The target is a Zn-dependent hydrolase from Thermoprotei.

Target sequence: MVSLFKIIQVGDHGEVPGAEVFWMKDFDKWYRLSFYSFLIKTENDQYVLINTGLPDDLSLRNKFLKEWAKSDRCKFQHVEKIENALAKLNITTDDISHIIITPVQDYTIGRIHMFRKAKLYFSKKGWYEDVVTPSPSPFLNRDIYLPRLTREYLFDEAWNRIVLVENQEVIKGIEVKWTGCHHRSSMLVKFNFDKKRWCISDSAFVMNNFEQNIPIGIAEDIYECLNAYDYMRRECDVVIPSYDPENVNRFKEYILK

Starting minibinder: MTRSERRRELLRRMIKAYAKAFGNNSEPFIKLAEAQVAKMTDEQVDRQIDWFRENHPGFARAR

Computed backbone of the complex, before any changes:
């Protein structure tokens, strides 16, 4: 059973068109999205981190977003760097024993190179399809989400610490389930905390994706989204949508300030 | 209508929706829609066409 849970807002996406958030809806609206990392302490005093935040250099990402959106509304910004957040808890990057990355994108993997001890957990399917195989997706530009620094770290320094997983327990009390929906690398993370089953999933960008059963608008497979929502309704007492700005209010007691 | 024809019909409806909504910025959504429709089973395609008829009647009628 998890003994500590913290939510860390690591970044801000700016605003995205509503059709990215909701399948075939809200075409004339814009929604703000946020980026988070999650810190879990196990009952055995091991620290598990879910996602590492944004890379230092956002220039290629923000050039892409500006050209794509024809607007400065859609722009990545740092909020808090994960190493500084950990330091507030007197935790070093070396104290993290396990890192779960979901999905593989620049806003999750961007600071992974700062962790020299952790085992690094990636979806086996996502690693195979999105990391080592070129993707035709316009949202999977390798120069943005796997820049040279990250590739050198993963394929040299960290190579023997990479663990490819399917639906399985990562460490006692924390399990992952492949969901797809958003990316081939997307996994739901499930853990028991405070006598409840907690689930974190990017199959829901915001709570209304899950609550209203509306797939995300940029899903690789909308039926995978619907399957993830059905699973969460059966198996989760608390659902955290991965990019909802309202998480800071809805889960305020767990937000690291 | 063949299954290939239904896939083209679904894609046409999705493209028309994105073009109305985004105009010059619709191309990334169109590419995503193409990839999605290519992955769907025939049953899923049929369900999405039915969804358009029920939820976007302005797009479905008089086509």

Every structure and binding outcome described here comes from computational prediction, not from measurement.

The first variant is N25D/F29M. In the starting design, our initial reference, the binder's loop residue Asn25 only grazes the target's Trp68, Ala69 and Lys70, while Phe29 in helix 2 rests against target Glu20, Trp68 and Ile218. The binder bearing both mutations is predicted to perform like the reference, and neither is kept. Asp25 finds no lasting partner, and Met29 retains only Trp68. The contacts don't explain why this thinner packing costs so little.

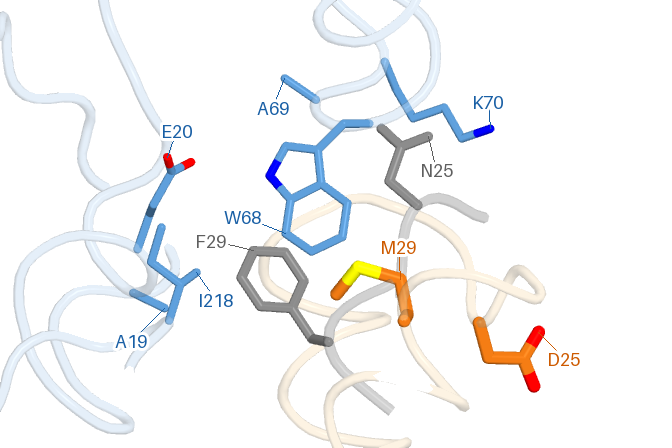
N25D/F29M near target Glu20, Trp68 and Ile218, with old side chains in gray, new ones in orange and target residues in blue. Only one of the repeated predictions is pictured each time, with dashes for its possible hydrogen bonds; only those that persist from model to model count as bonds in the text.

Q44R changes a glutamine in helix 3 that lies against the target's Tyr223 and makes a backbone hydrogen bond to it. Compared with the reference, the mutation is predicted to reduce affinity. The variant cannot be placed reliably on the target, so its contacts are unknown. Arginine has the same backbone to offer, which suggests that the side chain's length or charge is the problem.

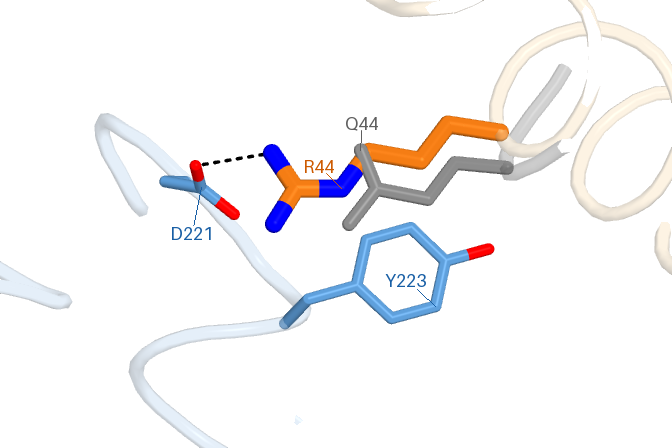
Q44R beside target Asp221 and Tyr223.

Q36E alters a helix 2 residue that touches target Trp23 and Glu220 and hydrogen-bonds to the backbone of Ala219. The predicted binding outlook is negative, and again no dependable pose emerges. Glutamate has nearly the shape of glutamine, but it cannot normally donate a hydrogen bond, and it would put a negative charge near the target's Glu220 and Asp221. Either could account for the loss.

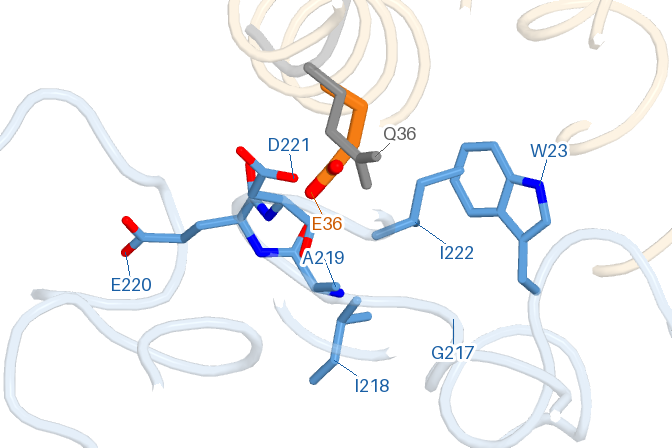
Q36E, overlaid on the earlier design's pose, with target Trp23, Ala219, Glu220 and Asp221.

R47E reverses the charge of a helix 3 arginine that only brushes the target's Tyr223. Modelled binding improves, and this variant becomes the reference. Glu47 hydrogen-bonds to Tyr223, and the binder's Met40 gains contact with target Ile222. A carboxylate is a good acceptor for a tyrosine hydroxyl, so the likely benefit is that a marginal contact becomes a specific one.

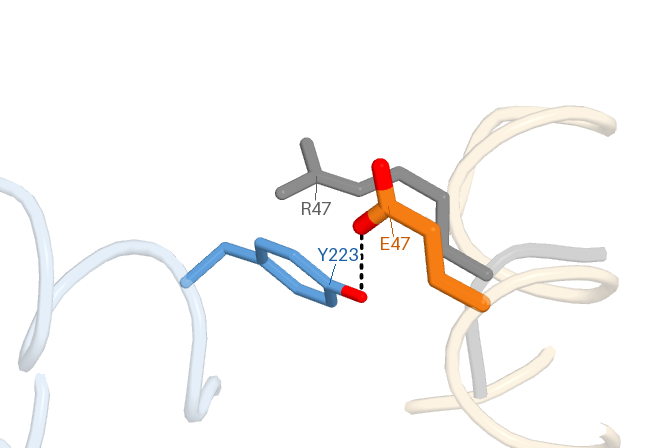
R47E next to target Tyr223.

Q44L returns to the binder glutamine that sits against target Tyr223. On this prediction, the mutation would make binding much weaker. Leu44 hardly reaches Ile222 and Tyr223, and the whole binder shifts. In helix 1, Tyr18, Ala21 and Phe22 lose their respective contacts with target Met24, Phe27 and Pro17, although other contacts form. With arginine also faring poorly, glutamine's particular shape and neutral polarity may help hold the binder in register.

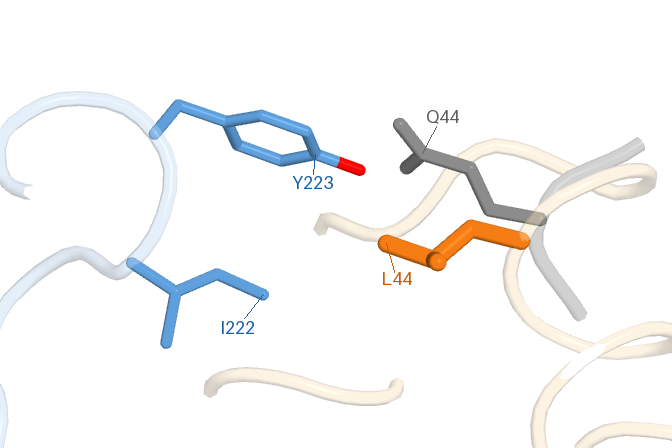
Q44L by target Ile222 and Tyr223, with the old binder superimposed on the new pose.

F52I replaces a helix 3 aromatic ring that leans on the target's Met24. The binder bearing it is predicted to outperform the reference and takes its place, now carrying R47E/F52I. Ile52 still touches Met24, and most of the change is elsewhere. The binder's Asn25 settles against target Trp68 and hydrogen-bonds to its backbone, and Pro28 meets target Phe139, while Met40 lets go of Ile222. Perhaps the smaller hydrophobic side chain lets the helices seat more comfortably.

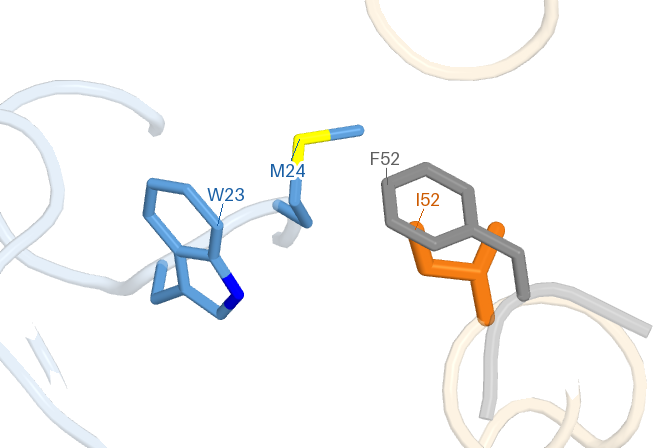
F52I with target Trp23 and Met24.

N24L/A35I changes a loop residue and a helix 2 residue, neither of which has a persistent contact with the target. The pair is predicted to enhance affinity, and both mutations join the reference. Leu24 stays clear of the target, but Ile35 reaches its Pro136. The binder's Met40 gains target Trp23 and Ile222, and Gln36 gains a hydrogen bond to the backbone of Gly217 while giving up contacts along Glu220 to Ile222. Isoleucine against a proline ring is a plausible hydrophobic gain, though neither mutation is tested alone.

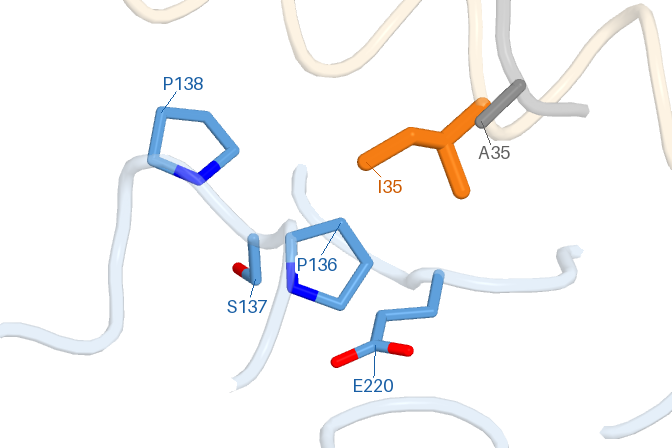
A35I facing target Pro136, Ser137 and Pro138.

K20I/K39R swaps out two binder lysines. Lys20 in helix 1 has no regular partner on the target, while Lys39 in helix 2 touches target Asp221 and sits near the similarly charged Arg184. The computed outlook for binding is unfavorable. Ile20 makes no lasting contact, and Arg39 forms a salt bridge with target Glu220 but also presses against Arg184. The binder's Asn25 loses its hydrogen bonds with Trp68. Repulsion and those lost bonds may outweigh the salt bridge, but the effects of the two mutations cannot be separated.

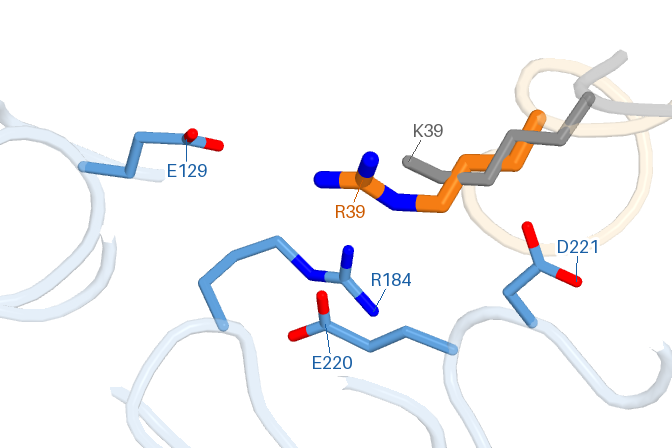
K39R among target Arg184, Glu220 and Asp221.

K39S shortens that same lysine between the target's Asp221 and Arg184. Predicted binding holds, and the reference stays as it is. Ser39 still touches Asp221 and no longer brings a positive charge near Arg184. In such a mixed-charge patch, lysine's attraction and repulsion may roughly cancel.

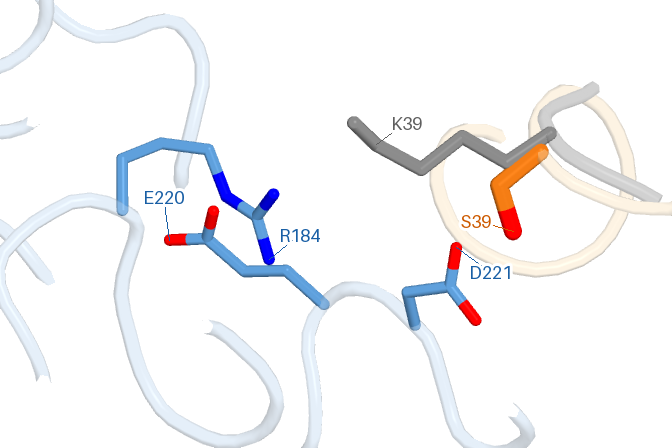
K39S with target Arg184, Glu220 and Asp221.

K31M changes a helix 2 lysine that lies against the target's Pro138. On this prediction, methionine would make binding weaker. Met31 keeps the proline contact, but the surroundings rearrange: the binder's Pro28 gains target Trp68 and Pro138, while Phe29 loses Phe139, Gln36 loses its bond to Gly217 and Met40 loses Trp23. Lysine's hydrocarbon stem may already supply all the packing this spot needs.

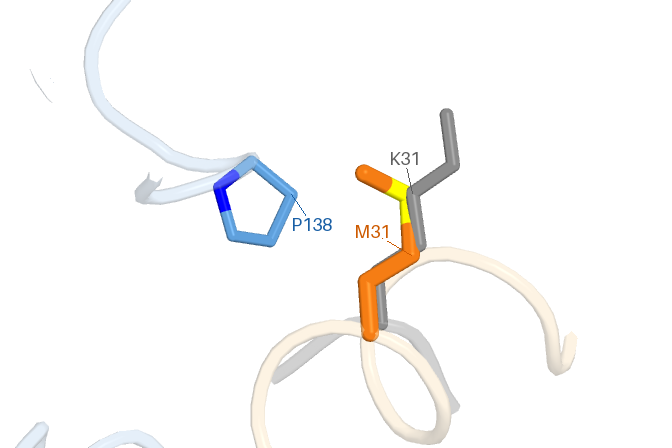
K31M against target Pro138.

A21G removes the helix 1 methyl group that rests on the target's Phe27. The binder bearing it is predicted to underperform the reference. Gly21 scarcely touches the ring, and the binder's nearby Asn25 comes away from target Trp68, hydrogen bonds included. Glycine offers less packing surface and loosens helices, either of which could matter in this pose.

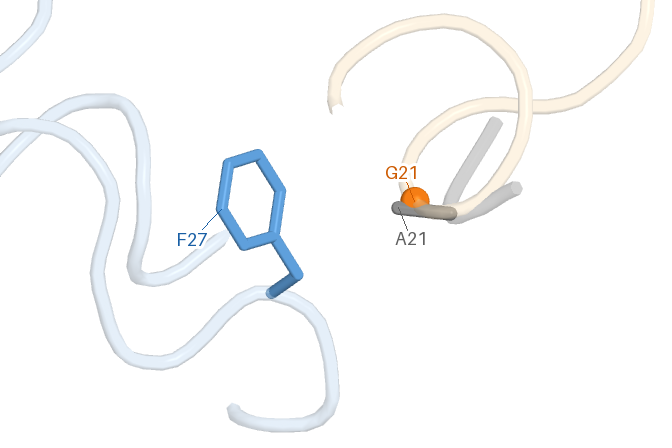
A21G beside target Phe27.

P57M replaces a helix 4 proline that has no consistent contact with the target. Compared with the reference, it is predicted to preserve affinity, and it is not adopted. Met57 finds no stable partner either, and the binder's Phe22 slips off target Ala19 at no apparent cost. The position seems to lie outside the working interface.

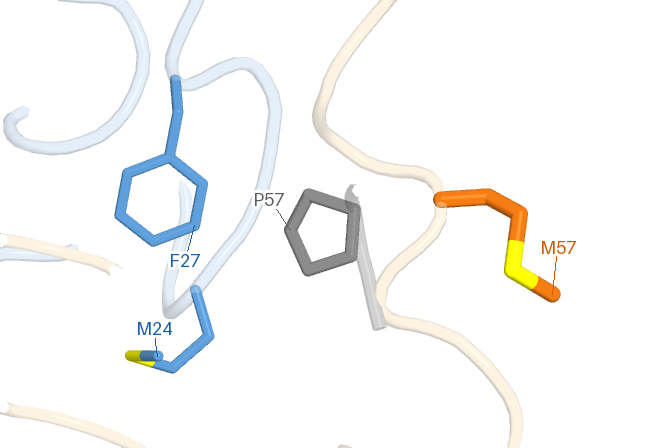
P57M with target Met24 and Phe27.

Y18Q/A21G pairs the glycine mutation with a second change in helix 1. In the reference, Tyr18 lies against target Met24 and Phe27, and Ala21 against Phe27. The predicted outlook is neutral, so the reference stands. Gln18 keeps both partners, Gly21 has none, and the binder shifts: its Met14 and Ala17 lose their hold on target Trp23, Met24 and Phe27 as Ile15 and Phe22 move in. Since A21G alone is unfavorable, Gln18 appears to compensate, perhaps by allowing a pose that does not depend on the alanine's methyl group.

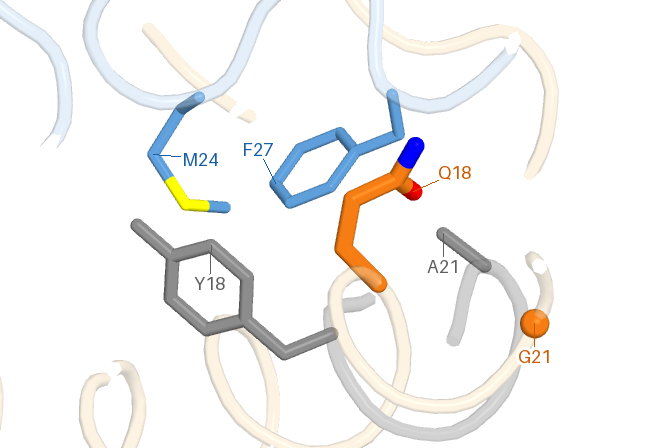
Y18Q/A21G near target Met24 and Phe27, with the old binder superimposed on the new pose.

Q48V changes a helix 3 glutamine that hydrogen-bonds to the target's Trp23 and Tyr223 and is in contact with Ile222. Modelled binding worsens. Val48 touches both aromatic residues but has no polar group to bond with them, and the binder's Met14 and Ala17 lose their target contacts as helix 1 repacks. Hydrophobic contact is probably a poor substitute for an amide that links these two parts of the site.

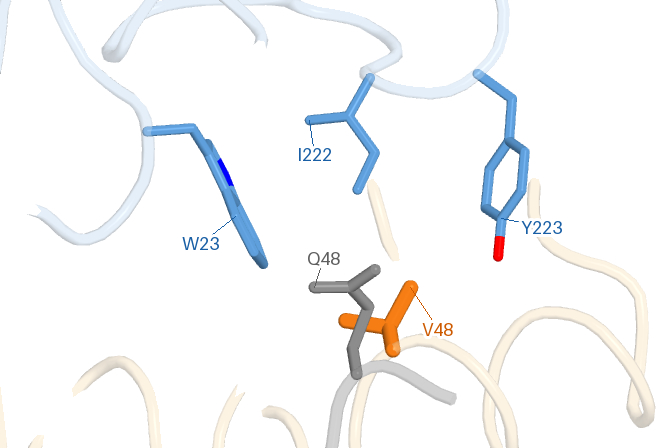
Q48V among target Trp23, Ile222 and Tyr223.

P28A/D50A alters Pro28, which sits in helix 2 against the target's Phe139, and Asp50, which sits in helix 3 without a firm target contact. On this prediction, the pair would weaken binding. Ala28 touches Trp68 in place of Phe139, and Ala50 remains out of contact. The binder's Asn25 loses its hydrogen bonds with Trp68, and Phe29 leaves target Glu20. Proline's rigidity may help position the preceding loop, although D50A could also contribute.

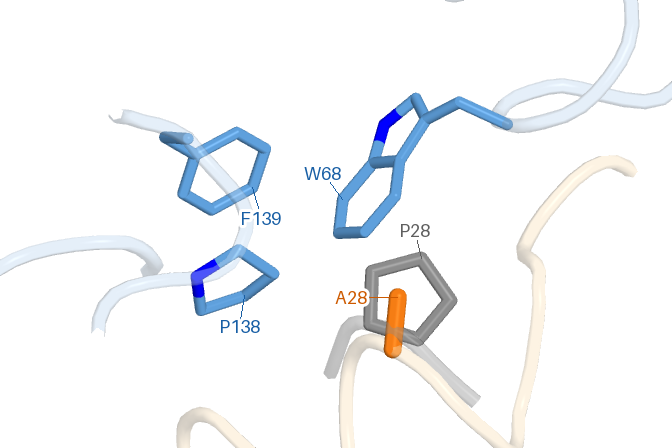
P28A with target Trp68, Pro138 and Phe139.

Q44S/I52R changes two helix 3 residues: Gln44, against target Tyr223, and Ile52, which in the current reference only skims target Met24. The binder bearing them is predicted to fall far short of the reference. Ser44 hydrogen-bonds to Tyr223 but lacks glutamine's packing, and Arg52 has no sustained contact. The binder's Glu47 loses its bond to Tyr223, and Ile35 leaves target Pro136. This fits the earlier sensitivity of position 44, but placing a charge at the hydrophobic position 52 could be just as damaging.

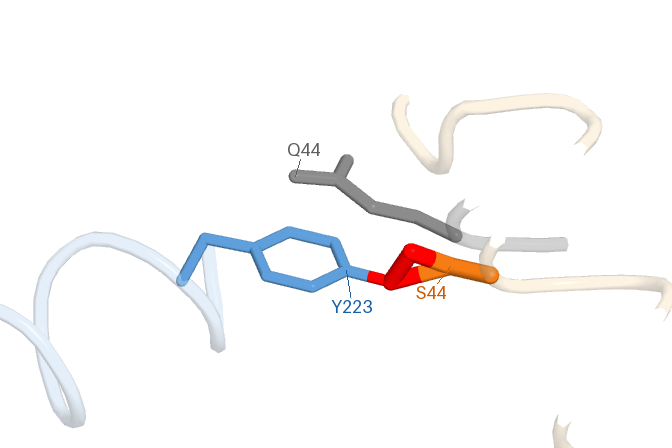
Q44S next to target Tyr223.

P57F puts an aromatic ring in place of the helix 4 proline that stays off the target. It is predicted to leave affinity about the same as the reference's, and is not kept. Phe57 makes only glancing contact with target Met24 and Phe27, and the binder's Phe59 picks up Phe27. As with methionine, extra hydrophobic surface at this edge seems to add little.

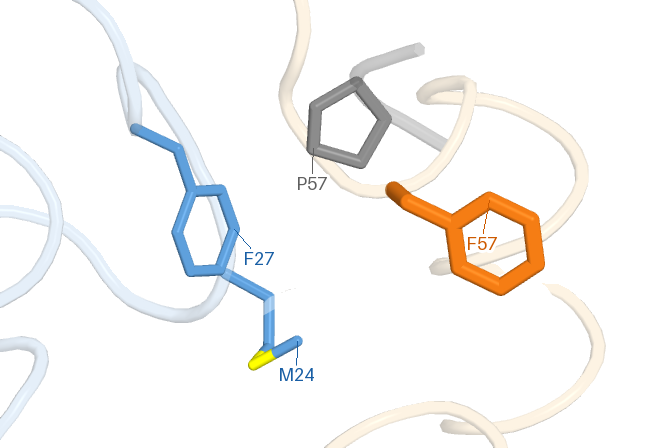
P57F near target Met24 and Phe27.

The best design overall carries N24L/A35I/R47E/F52I. It is predicted to bind far better than the starting design, and its interface is modelled with confidence.

Final sequence: MTRSERRRELLRRMIKAYAKAFGLNSEPFIKLAEIQVAKMTDEQVDEQIDWIRENHPGFARAR

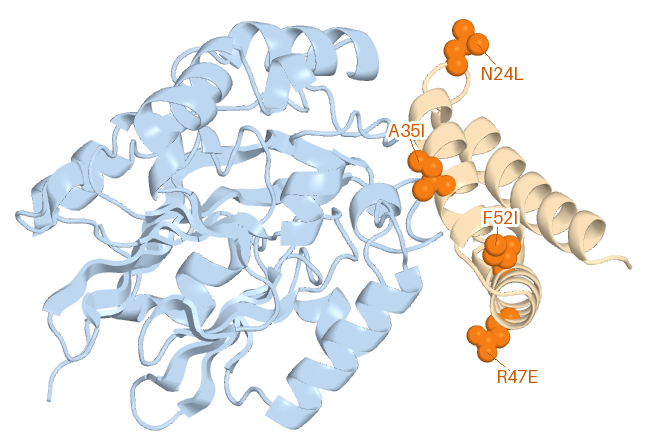
The final complex, with the target in pale blue, the binder in pale orange and side chains that differ from the start as orange spheres.

For this target, the predictions favor precise polar contacts surrounded by hydrophobic packing. Around the target's Trp23 and Tyr223, they favor glutamine at binder positions 44 and 48 and a hydrogen-bond acceptor, glutamate, at 47. Gln36 supplies a neutral amide for the backbone of target Gly217 and Ala219, and Met40 provides nonpolar contact with Trp23, Ile222 and Tyr223.

The target's Trp23, Met24 and Phe27 are covered by binder Met14, Ala17, Tyr18, Ala21 and Trp51, with isoleucine preferred to phenylalanine at neighboring position 52. In helix 2, the favored design sets Pro28, Phe29, the stem of Lys31, Leu32 and Ile35 along the target's loop from Pro136 to Phe139, although Ile35 is only tested together with Leu24. The binder's Asn25 hydrogen-bonds to target Trp68, a link lost in several variants with weaker predicted binding.

The predictions argue against a negative charge at binder position 36, arginine or leucine at 44, valine at 48, methionine at 31 and glycine on its own at 21. They also disfavor K20I/K39R, P28A/D50A and especially Q44S/I52R as pairs. Position 39 tolerates serine and position 57 tolerates large hydrophobic side chains, but neither change brings a predicted gain.